The target is a polymerase beta nucleotidyltransferase domain-containing protein from a Spirochaetota bacterium, possibly just one domain of it: MKGINDRLQVIKKALENEPLIELALVYGSTARGDYRPDSDADIAVAGKKKFSISTLADIAVRIEKQTGITIDIIDLYSSEGLILYESICGIPLVDNPPLRTEFTIKALGFKEDFLPQLNALKLERARRFSSGY

The starting binder is an antibody Fv: VH: DVQLQESGPSLVKPSQTLSLTCSVTGDSFLPGQWSWIRKFPGNRLEYMGYVHSVGYTQYNPSLKSRISITRDTSKNQYYLDLNSVTTEDTATYYCANQFFDYWGQGTLVTVSA VL: DIVLTQSPATLSVTPGNSVSLSCRASQSVRRFLHWYQQKSHESPRLLIKAASILNSGIPSRFSGSGSGTDFTLSINSVETEDFGMYFCQQLSSYPYTFGGGTKLEIK

Folding the sequences together gives this model.
């Protein structure tokens, strides 16, 4: 609890220092609360438009220098499927309601189209694994 | 599929705290935001706020001094506390998921002396 | 707060006929507007997402249109199960707000 709050606050402050970021979410193990202290922080960001690879990398380097936390950064405009769904179910450390709604609606399309199929595949793999053959 | 169920007292006295529980069951793939919404007599709906599974919250500014939304992730339960209630807080209270495609049945809470 | 004004307040229709329900926003919400159906003693049911996207499991006789400030929910060939309340919700600006509702009733 205390480590999660400190980690989130440090990341939030670093994200707020980035003038091009209009929406930023932490997702993955940090958002689920099941991370180790030395784990990467998974961060999804959006600006007014898609970031170039070099701009995104520069943002990541500045955040890592400021926080001491290794981050894995993605652009929401480039995200689809499970990664987009995971991202939008994360914690909006820098919130932008209309932009977050745009990606939430896109992620809901994936949830409706693919999650039942993905769950069926997980059950099939679990049955084969537990049968031990 | 996700299932939500509200529970708590149906009658609360003025000046007391209204306390409700949202129990979430079924196949939930990821953490998310869990919202509280209320419907007043006369069919007016009000979004009250949310809590994220890790505890991050955002509240309707009109309720900020009175509202608290919390969670117990080990029980997959989400709690609404509304302080210092008046008869104007009489409403049916709903919980909903982040996408608003799943809602609980709702629970009517009457605030009366 | 963004005010959503729904009209008419009550709409009487004979089953088999088509209807349109209006939702107007006090400022642009772009396409970030949901439509819900709520029958007596039930929870709201999400019908339309983002002005025009039909939610999973909702009959194709329901459709939505509009953007900005003016939105319409259309029901082609109303069925007896469609009677009840209809609400719009904007998700463009916090706090999210709802319209006052339209009651669809049998003529």
């Amino acid at each position: 609890m205390k480590g999660i709050n400190d980690r989130l606050q440090v990341i939030k402050k670093a994200l707020e220092n980035e003038p091009l970021i209009e929406l930023a979410l932490v997702y993955g193990s940090t958002a689920r609360g099941d991370y180790r202290p030395d784990s990467d922080a998974d961060i999804a960001v959006a600006g007014k438009k898609k970031f170039s690879i070099s701009t995104l990398a520069d943002i990541a380097v500045r955040i890592e220098k400021q926080t001491g936390i290794t981050i894995d950064i993605i652009d929401l405009y480039s995200s689809e499927g499970l990664i987009l769904y995971e991202s939008i179910c994360g914690i909006p450390l820098v919130d932008n309601p209309p932009l977050r709604t745009e990606f939430t609606i896109k992620a809901l399309g994936f949830k409706e189209d693919f999650l039942p199929q993905l769950n069926a595949l997980k059950l099939e793999r679990a049955r084969r694994f537990s049968s031990g053959y | 599929d996700v299932q939500l169920q509200e529970s708590g007292p149906s009658l609360v006295k003025p000046s007391q705290t209204l306390s409700l529980t949202c129990s979430v069951t079924g196949d939930s793939f990821l953490p998310g935001q869990w919202s509280w919404i209320r419907k007043f007599p006369g069919n007016r709906l009000e979004y009250m706020g949310y809590v994220h599974s890790v505890g991050y919250t955002q509240y309707n500014p009109s309720l900020k001094s009175r509202i608290s939304i919390t969670r117990d992730t080990s029980k997959n339960q989400y709690y609404l506390d509304l302080n210092s209630v008046t008869t104007e807080d009489t409403a049916t209270y709903y919980c909903a998921n982040q996408f608003f495609d799943y809602w609980g049945q709702g629970t009517l809470v009457t605030v009366s002396a | 707060d963004i005010v959503l004004t729904q009209s008419p307040a009550t709409l009487s229709v004979t089953p088999g006929n088509s209807v349109s329900l209006s939702c107007r926003a006090s400022q642009s919400v772009r396409r970030f507007l949901h439509w819900y159906q709520q029958k007596s003693h039930e929870s709201p049911r999400l019908l339309i997402k983002a002005a025009s996207i039909l939610n999973s499991g909702i009959p194709s006789r329901f459709s939505g249109s509009g953007s900005g400030t003016d939105f319409t929910l259309s029901i082609n060939s109303v069925e007896t199960e469609d009677f009840g309340m209809y609400f719009c919700q904007q998700l463009s600006s916090y706090p999210y707000t709802f319209g006052g509702g339209t009651k669809l009733e049998i003529k």

H: and L: mark heavy- and light-chain residues, numbered sequentially along each chain, and target residues have no prefix. The site is mostly helical. The heavy chain covers the target's Y85 to C89 and the strand residues I91 and P92, the light chain lies along P98 to E112, and CDR-H3 reaches both stretches. All structures and binding changes here come from a structure prediction model, with nothing measured.

In round 1, introducing H:V54I/L:F32Y has no real effect on predicted binding. The longer H:I54 in CDR-H2 rests on I91 just as valine does. In CDR-L1, tyrosine keeps the ring's contacts with P98, T101 and E102 and adds a hydrogen bond to E102, but loses I105. Gain and loss may cancel, and the starting design stays.

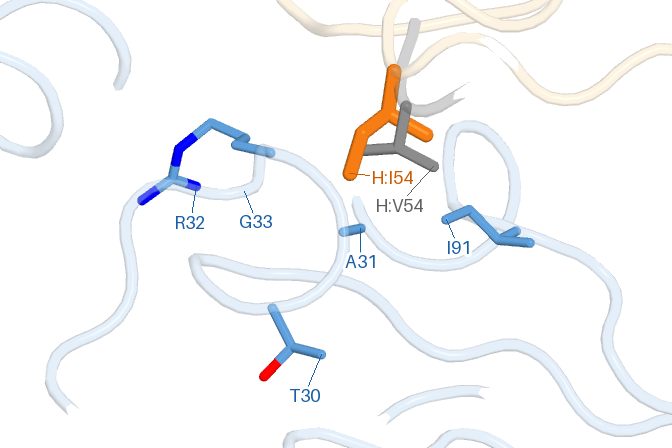
H:V54I beside A31, R32 and I91, with the old side chain gray, the new one orange and target residues blue. These views use one predicted model apiece and draw its polar contacts as dashes; some don't hold up in repeat predictions, and the text doesn't count them.

Round 2 tries H:H52N/H:V54I, which, according to the prediction, makes the binder much worse at holding the target. H:H52 hydrogen-bonds to the backbone of C89 and G90 and lies against G90 and I91, whereas asparagine keeps only the bond to C89. H:I54 now also reaches A31 and R32. Since H:V54I appears harmless in round 1, the missing histidine ring is the likelier cause.

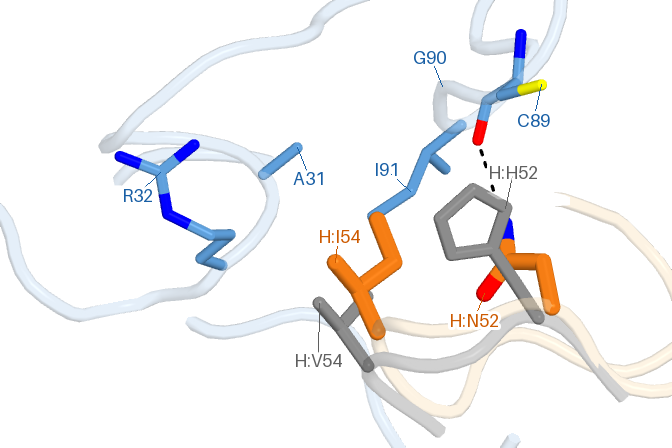
H:H52N/H:V54I near A31, R32, C89, G90 and I91, with the old binder laid onto the new pose.

For the H:V54L/H:F99G variant of round 3, predicted affinity falls. H:F99 in CDR-H3 sits among Y85, I88, C89, T104, L108 and K111, a largely nonpolar pocket. Glycine leaves it empty and only grazes L108, while nearby H:L30 loses E86 and C89. Leucine at H:54 keeps I91 and adds A31 and R32, so the vacated pocket probably explains the fall.

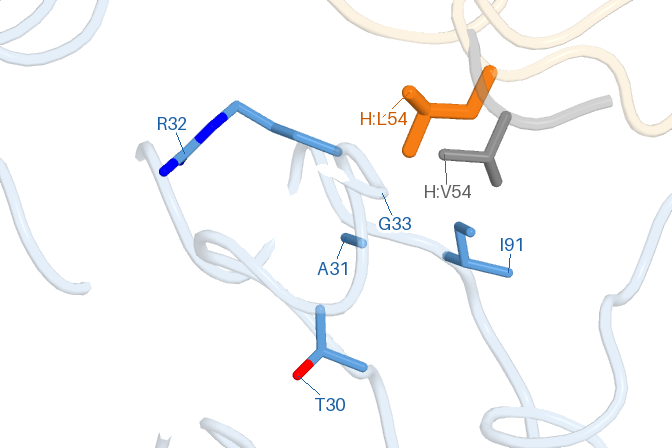
H:V54L with A31, R32 and I91.

In round 4, H:D27N/L:F32I is computed to be unfavorable for binding. H:D27 in CDR-H1 only brushes N119, and asparagine finds no steady partner. L:I32 keeps T101, E102 and I105 but loses P98, a residue well suited to a flat aromatic ring. CDR-H1 also gives up contacts with K122, E86 and C89, so either mutation could be responsible.

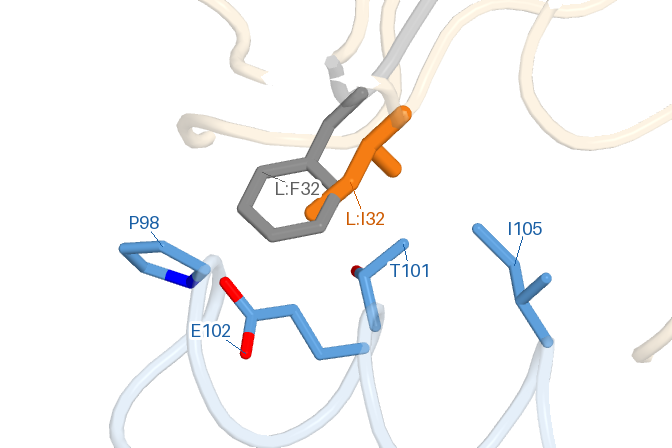
L:F32I against P98, T101, E102 and I105.

Round 5 introduces H:L30V/L:N55H, which improves predicted binding. In CDR-L2, L:N55 hardly reaches E112, while histidine lies against it and forms a hydrogen bond, a natural pairing of donor and carboxylate. The shorter H:V30 keeps Y85 but lets go of E86 and C89. The contacts point toward the histidine, although neither mutation is tested alone. Both are carried forward in the best design so far.

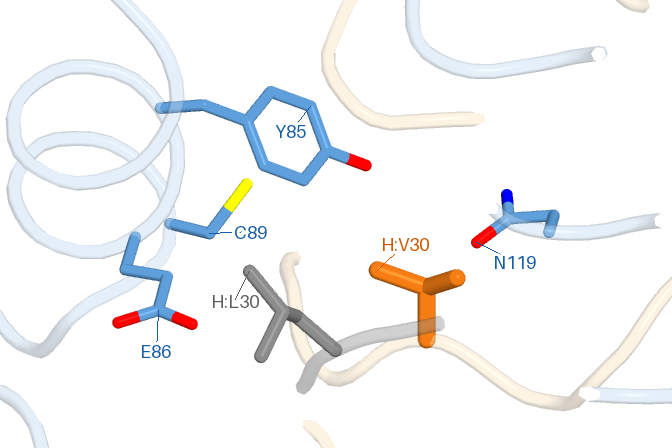
H:L30V beside Y85, E86 and C89.

Round 6 tests L:L91F, predicted to leave the binder far worse at holding the target. This CDR-L3 residue hydrogen-bonds to T101 through its backbone, and the leucine side chain also rests on T101. Phenylalanine retains the bond but loses the side-chain contact, and L:H34 comes away from I105. The rigid ring may be too bulky to let the light chain settle against this helix.

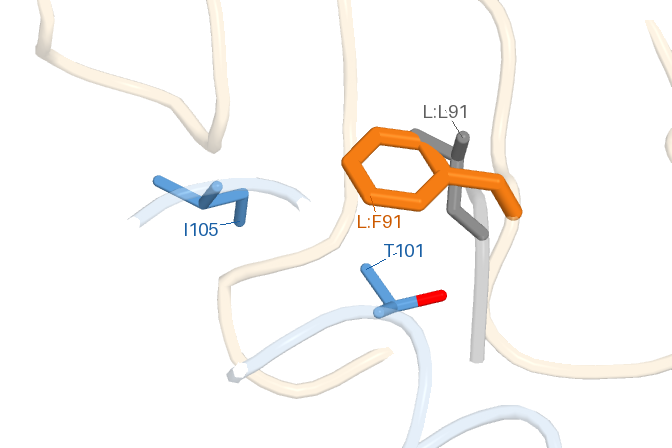
L:L91F near T101 and I105.

With H:V30M/L:H55N in round 7, expected affinity drops below that of the best design so far. Methionine keeps Y85 and adds E86, but restoring L:N55 removes the hydrogen bond and close contact with E112. H:D101 also ends up near E112, bringing like charges together. This fits a useful role for L:H55, though the methionine may share the cost.

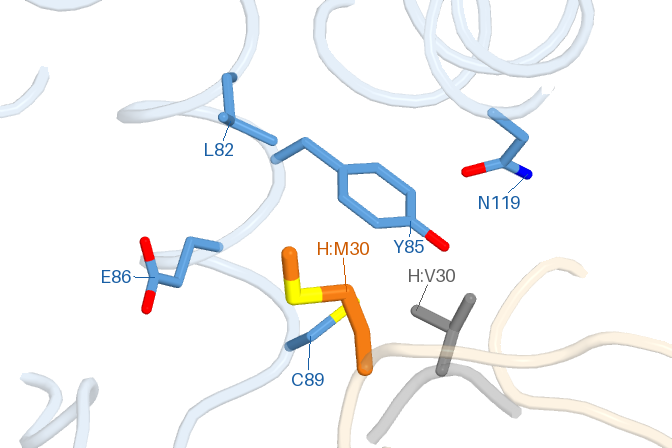
H:V30M among L82, Y85, E86, C89 and N119.

In round 8, H:V30A/H:F99L is modelled as unfavorable for binding. Alanine loses Y85 and holds nothing steadily. H:L99 still touches L108 and K111 but no longer reaches Y85, I88, C89 or T104. Both side chains shrink, so the blame cannot be divided, but leucine seems too small to span the pocket despite being hydrophobic.

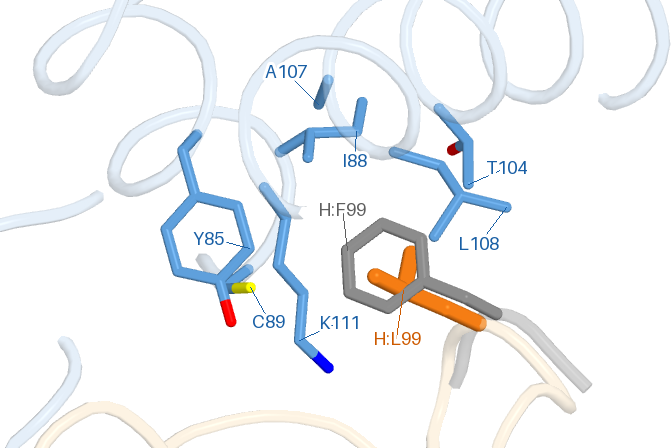
H:F99L among Y85, I88, C89, T104, L108 and K111.

Introducing H:Y50E/H:F99N in round 9 severely impairs predicted binding. Beforehand, H:Y50 in CDR-H2 just skims P92 and R100, and H:F99 fills its pocket. The variant cannot be placed on the target with confidence, so there are no new contacts to interpret. Trading these aromatic rings for polar groups plausibly removes nonpolar support.

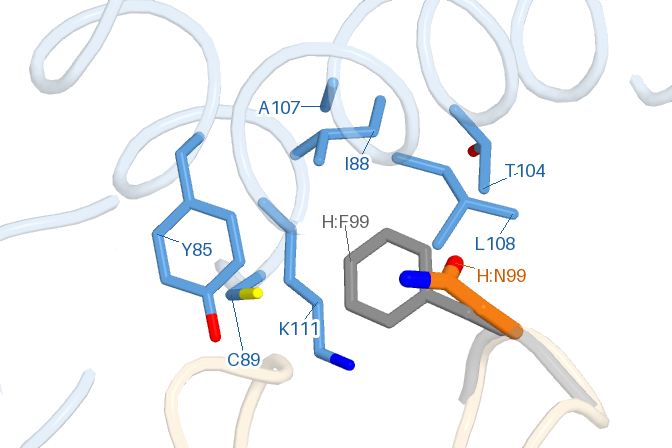
H:F99N near Y85, C89, T104 and L108, with the variant laid onto the earlier design's pose.

Round 10 brings H:Q98L/L:F32Y, which the prediction says makes the binder better at holding the target. In CDR-H3, H:Q98 hydrogen-bonds to the backbone of I88, whereas leucine makes a nonpolar contact with C89. Around it, H:V30 gains C89 and H:F99 gains A107. L:Y32 again trades I105 for a hydrogen bond to E102.

Because L:F32Y brings no gain alongside H:V54I in round 1, tighter nonpolar packing around H:L98 is an attractive explanation, but the differing backgrounds leave this unproven. Both mutations are kept.

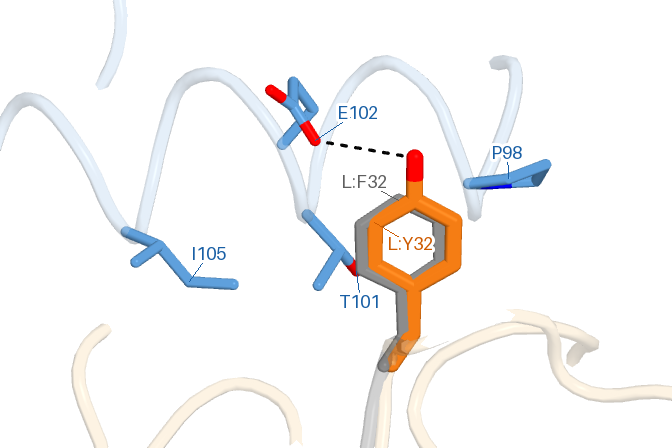
L:F32Y against P98, T101, E102 and I105.

For H:P31I in round 11, computed affinity stays about level. Proline in CDR-H1 touches R32, and isoleucine extends that contact to A31. However, its neighbor H:V30 loses Y85 and C89. Replacing a rigid proline may shift the loop, exchanging one contact for another, and H:P31 stays.

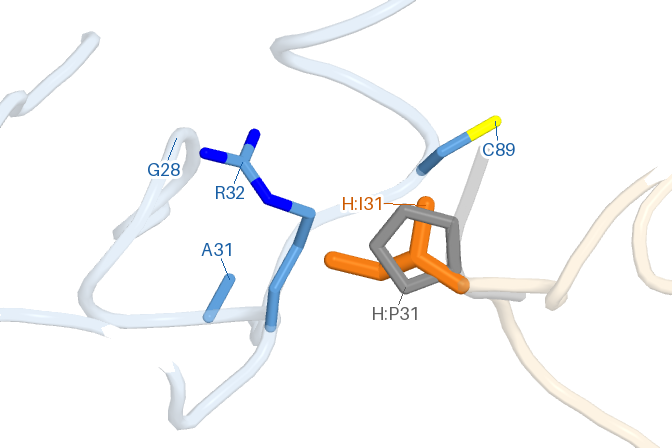
H:P31I beside A31, R32 and C89.

Round 12 makes H:F99N alone, and it is predicted to be strongly unfavorable for binding. Of the pocket that phenylalanine fills, asparagine touches only L108. H:L98 also loses C89 and H:H52 loses G90, and a new hydrogen bond from H:Q33 to the C89 backbone does not compensate. A small polar amide seems a poor match for this hydrophobic space, and it could account for much of the loss in round 9.

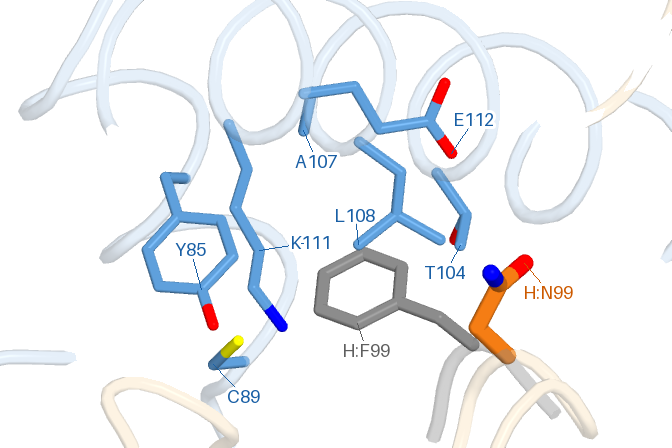
H:F99N among Y85, C89, T104, A107, L108 and K111.

In round 13, adding L:S92F leaves predicted binding essentially unchanged. This CDR-L3 serine makes only glancing contact with P97 and P98, while phenylalanine lies against P98. That proline is already met by L:Y32, so further contact may be worth little. The mutation is not kept.

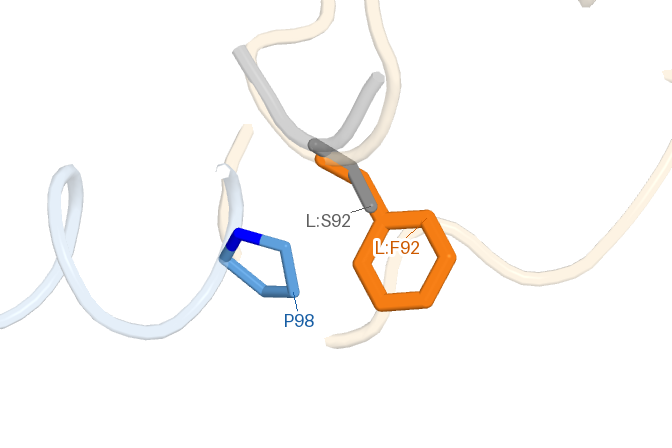
L:S92F next to P98.

Round 14 tries L:S92M, which by the prediction makes the binder no better or worse at holding the target. Methionine also reaches P98 more fully than serine, and elsewhere H:F29 picks up L118. With a ring and a flexible chain faring alike, the position appears tolerant, and serine remains.

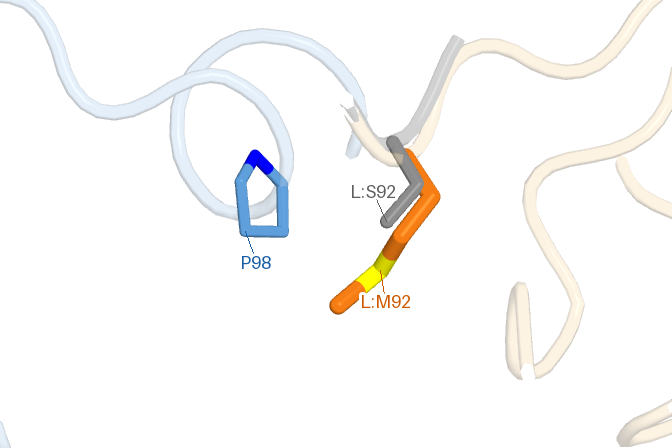
L:S92M next to P98.

For the H:Y56W variant of round 15, predicted affinity rises. In the best design so far, this CDR-H2 tyrosine touches I4, I91 and P92 and makes a backbone hydrogen bond with G3. Tryptophan keeps I91 and exchanges the rest for L8, K12 and L93. Its broader ring probably covers more nonpolar surface between the N-terminal helix and the strand. The gain comes even though H:H52 loses its bond to G90 and H:F99 loses I88. As a single mutation, H:Y56W earns the credit and is carried forward.

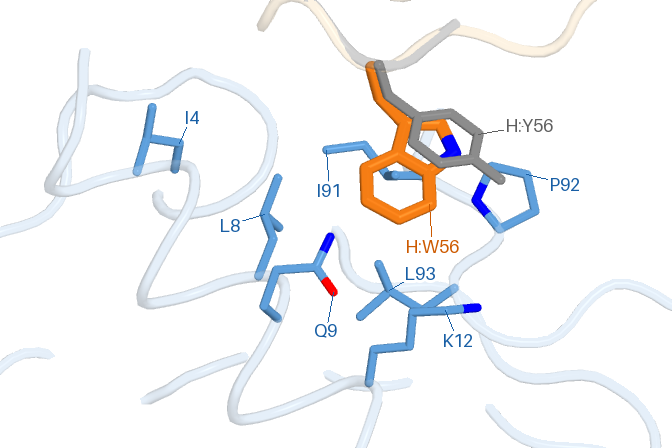
H:Y56W among I4, L8, K12, I91, P92 and L93.

In round 16, H:F99Y is expected to be highly unfavorable for binding. Tyrosine gains a hydrogen bond to the backbone of I88 and keeps C89, T104 and L108, but loses Y85, A107 and K111. H:L98 also comes off I88 and C89. Accommodating the hydroxyl probably displaces the ring and its neighbor, so a new hydrogen bond can cost more than it returns.

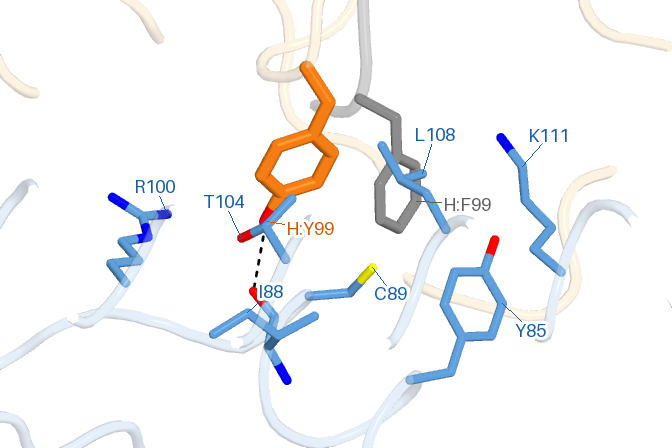
H:F99Y among Y85, I88, C89, T104, L108 and K111.

Round 17 introduces H:F29Y, with little effect on predicted binding. Phenylalanine in CDR-H1 rests on L115 and L118, while tyrosine has no lasting contact. The salt bridge between H:D27 and K122 disappears too, as does a backbone hydrogen bond from L:S56 to E112. The contacts do not explain why these losses cost so little, and the mutation is not adopted.

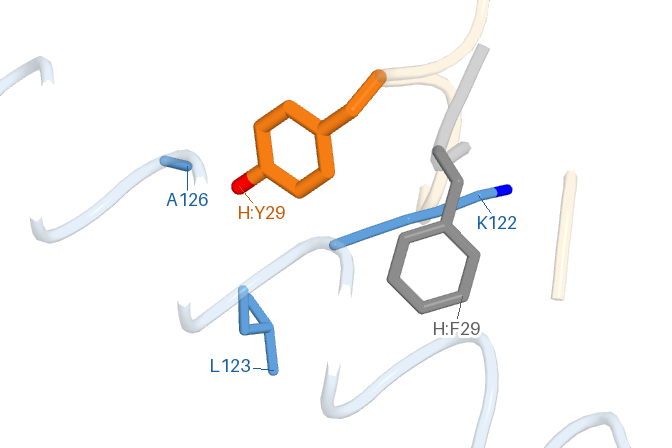
H:F29Y near K122, L123 and A126, with the old binder laid onto the new pose.

The best design overall is that of round 15, carrying H:L30V/H:Y56W/H:Q98L/L:F32Y/L:N55H. Its interface is modelled with confidence, and it is predicted to bind far better than the starting design.

Its sequence is: VH: DVQLQESGPSLVKPSQTLSLTCSVTGDSFVPGQWSWIRKFPGNRLEYMGYVHSVGWTQYNPSLKSRISITRDTSKNQYYLDLNSVTTEDTATYYCANLFFDYWGQGTLVTVSA VL: DIVLTQSPATLSVTPGNSVSLSCRASQSVRRYLHWYQQKSHESPRLLIKAASILHSGIPSRFSGSGSGTDFTLSINSVETEDFGMYFCQQLSSYPYTFGGGTKLEIK

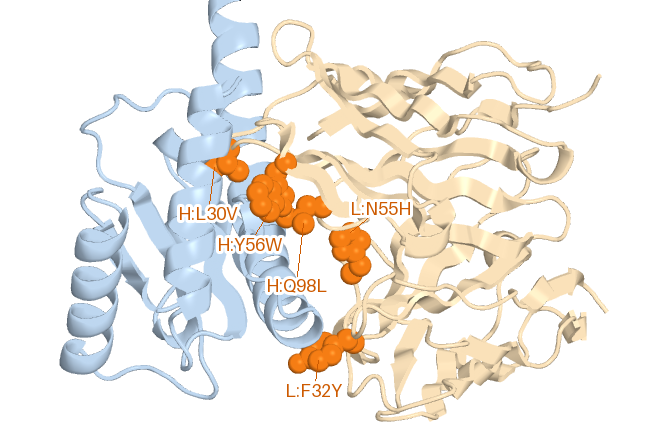
The whole final complex, with the target pale blue, the binder pale orange and side chains that differ from the start as orange spheres.

The predictions favor a binder built around phenylalanine at H:99, filling the pocket lined by Y85, C89, T104, A107, L108 and K111. Every variant with a smaller or more polar residue there fares worse. They also favor tryptophan at H:56 across L8, K12, I91 and L93, and leucine at L:91 against T101. With less certainty, because these positions change only in pairs, they favor histidine at H:52 by the C89 backbone, and nonpolar H:V30 and H:L98 around C89.

On the light-chain side, the preferred designs place an aromatic ring at L:32 over P98 and offer hydrogen-bond donors to the target's glutamates, L:Y32 to E102 and L:H55 to E112. The final model also has salt bridges from L:R31 to E102, L:K49 to E112 and H:D101 to K111, though no round mutates these residues.

The predictions argue against emptying the H:99 pocket or putting a hydroxyl in it, against a bulky ring at L:91, and probably against shrinking H:52. Extra bulk at H:29, H:31, L:92 and perhaps H:54 brings little predicted benefit.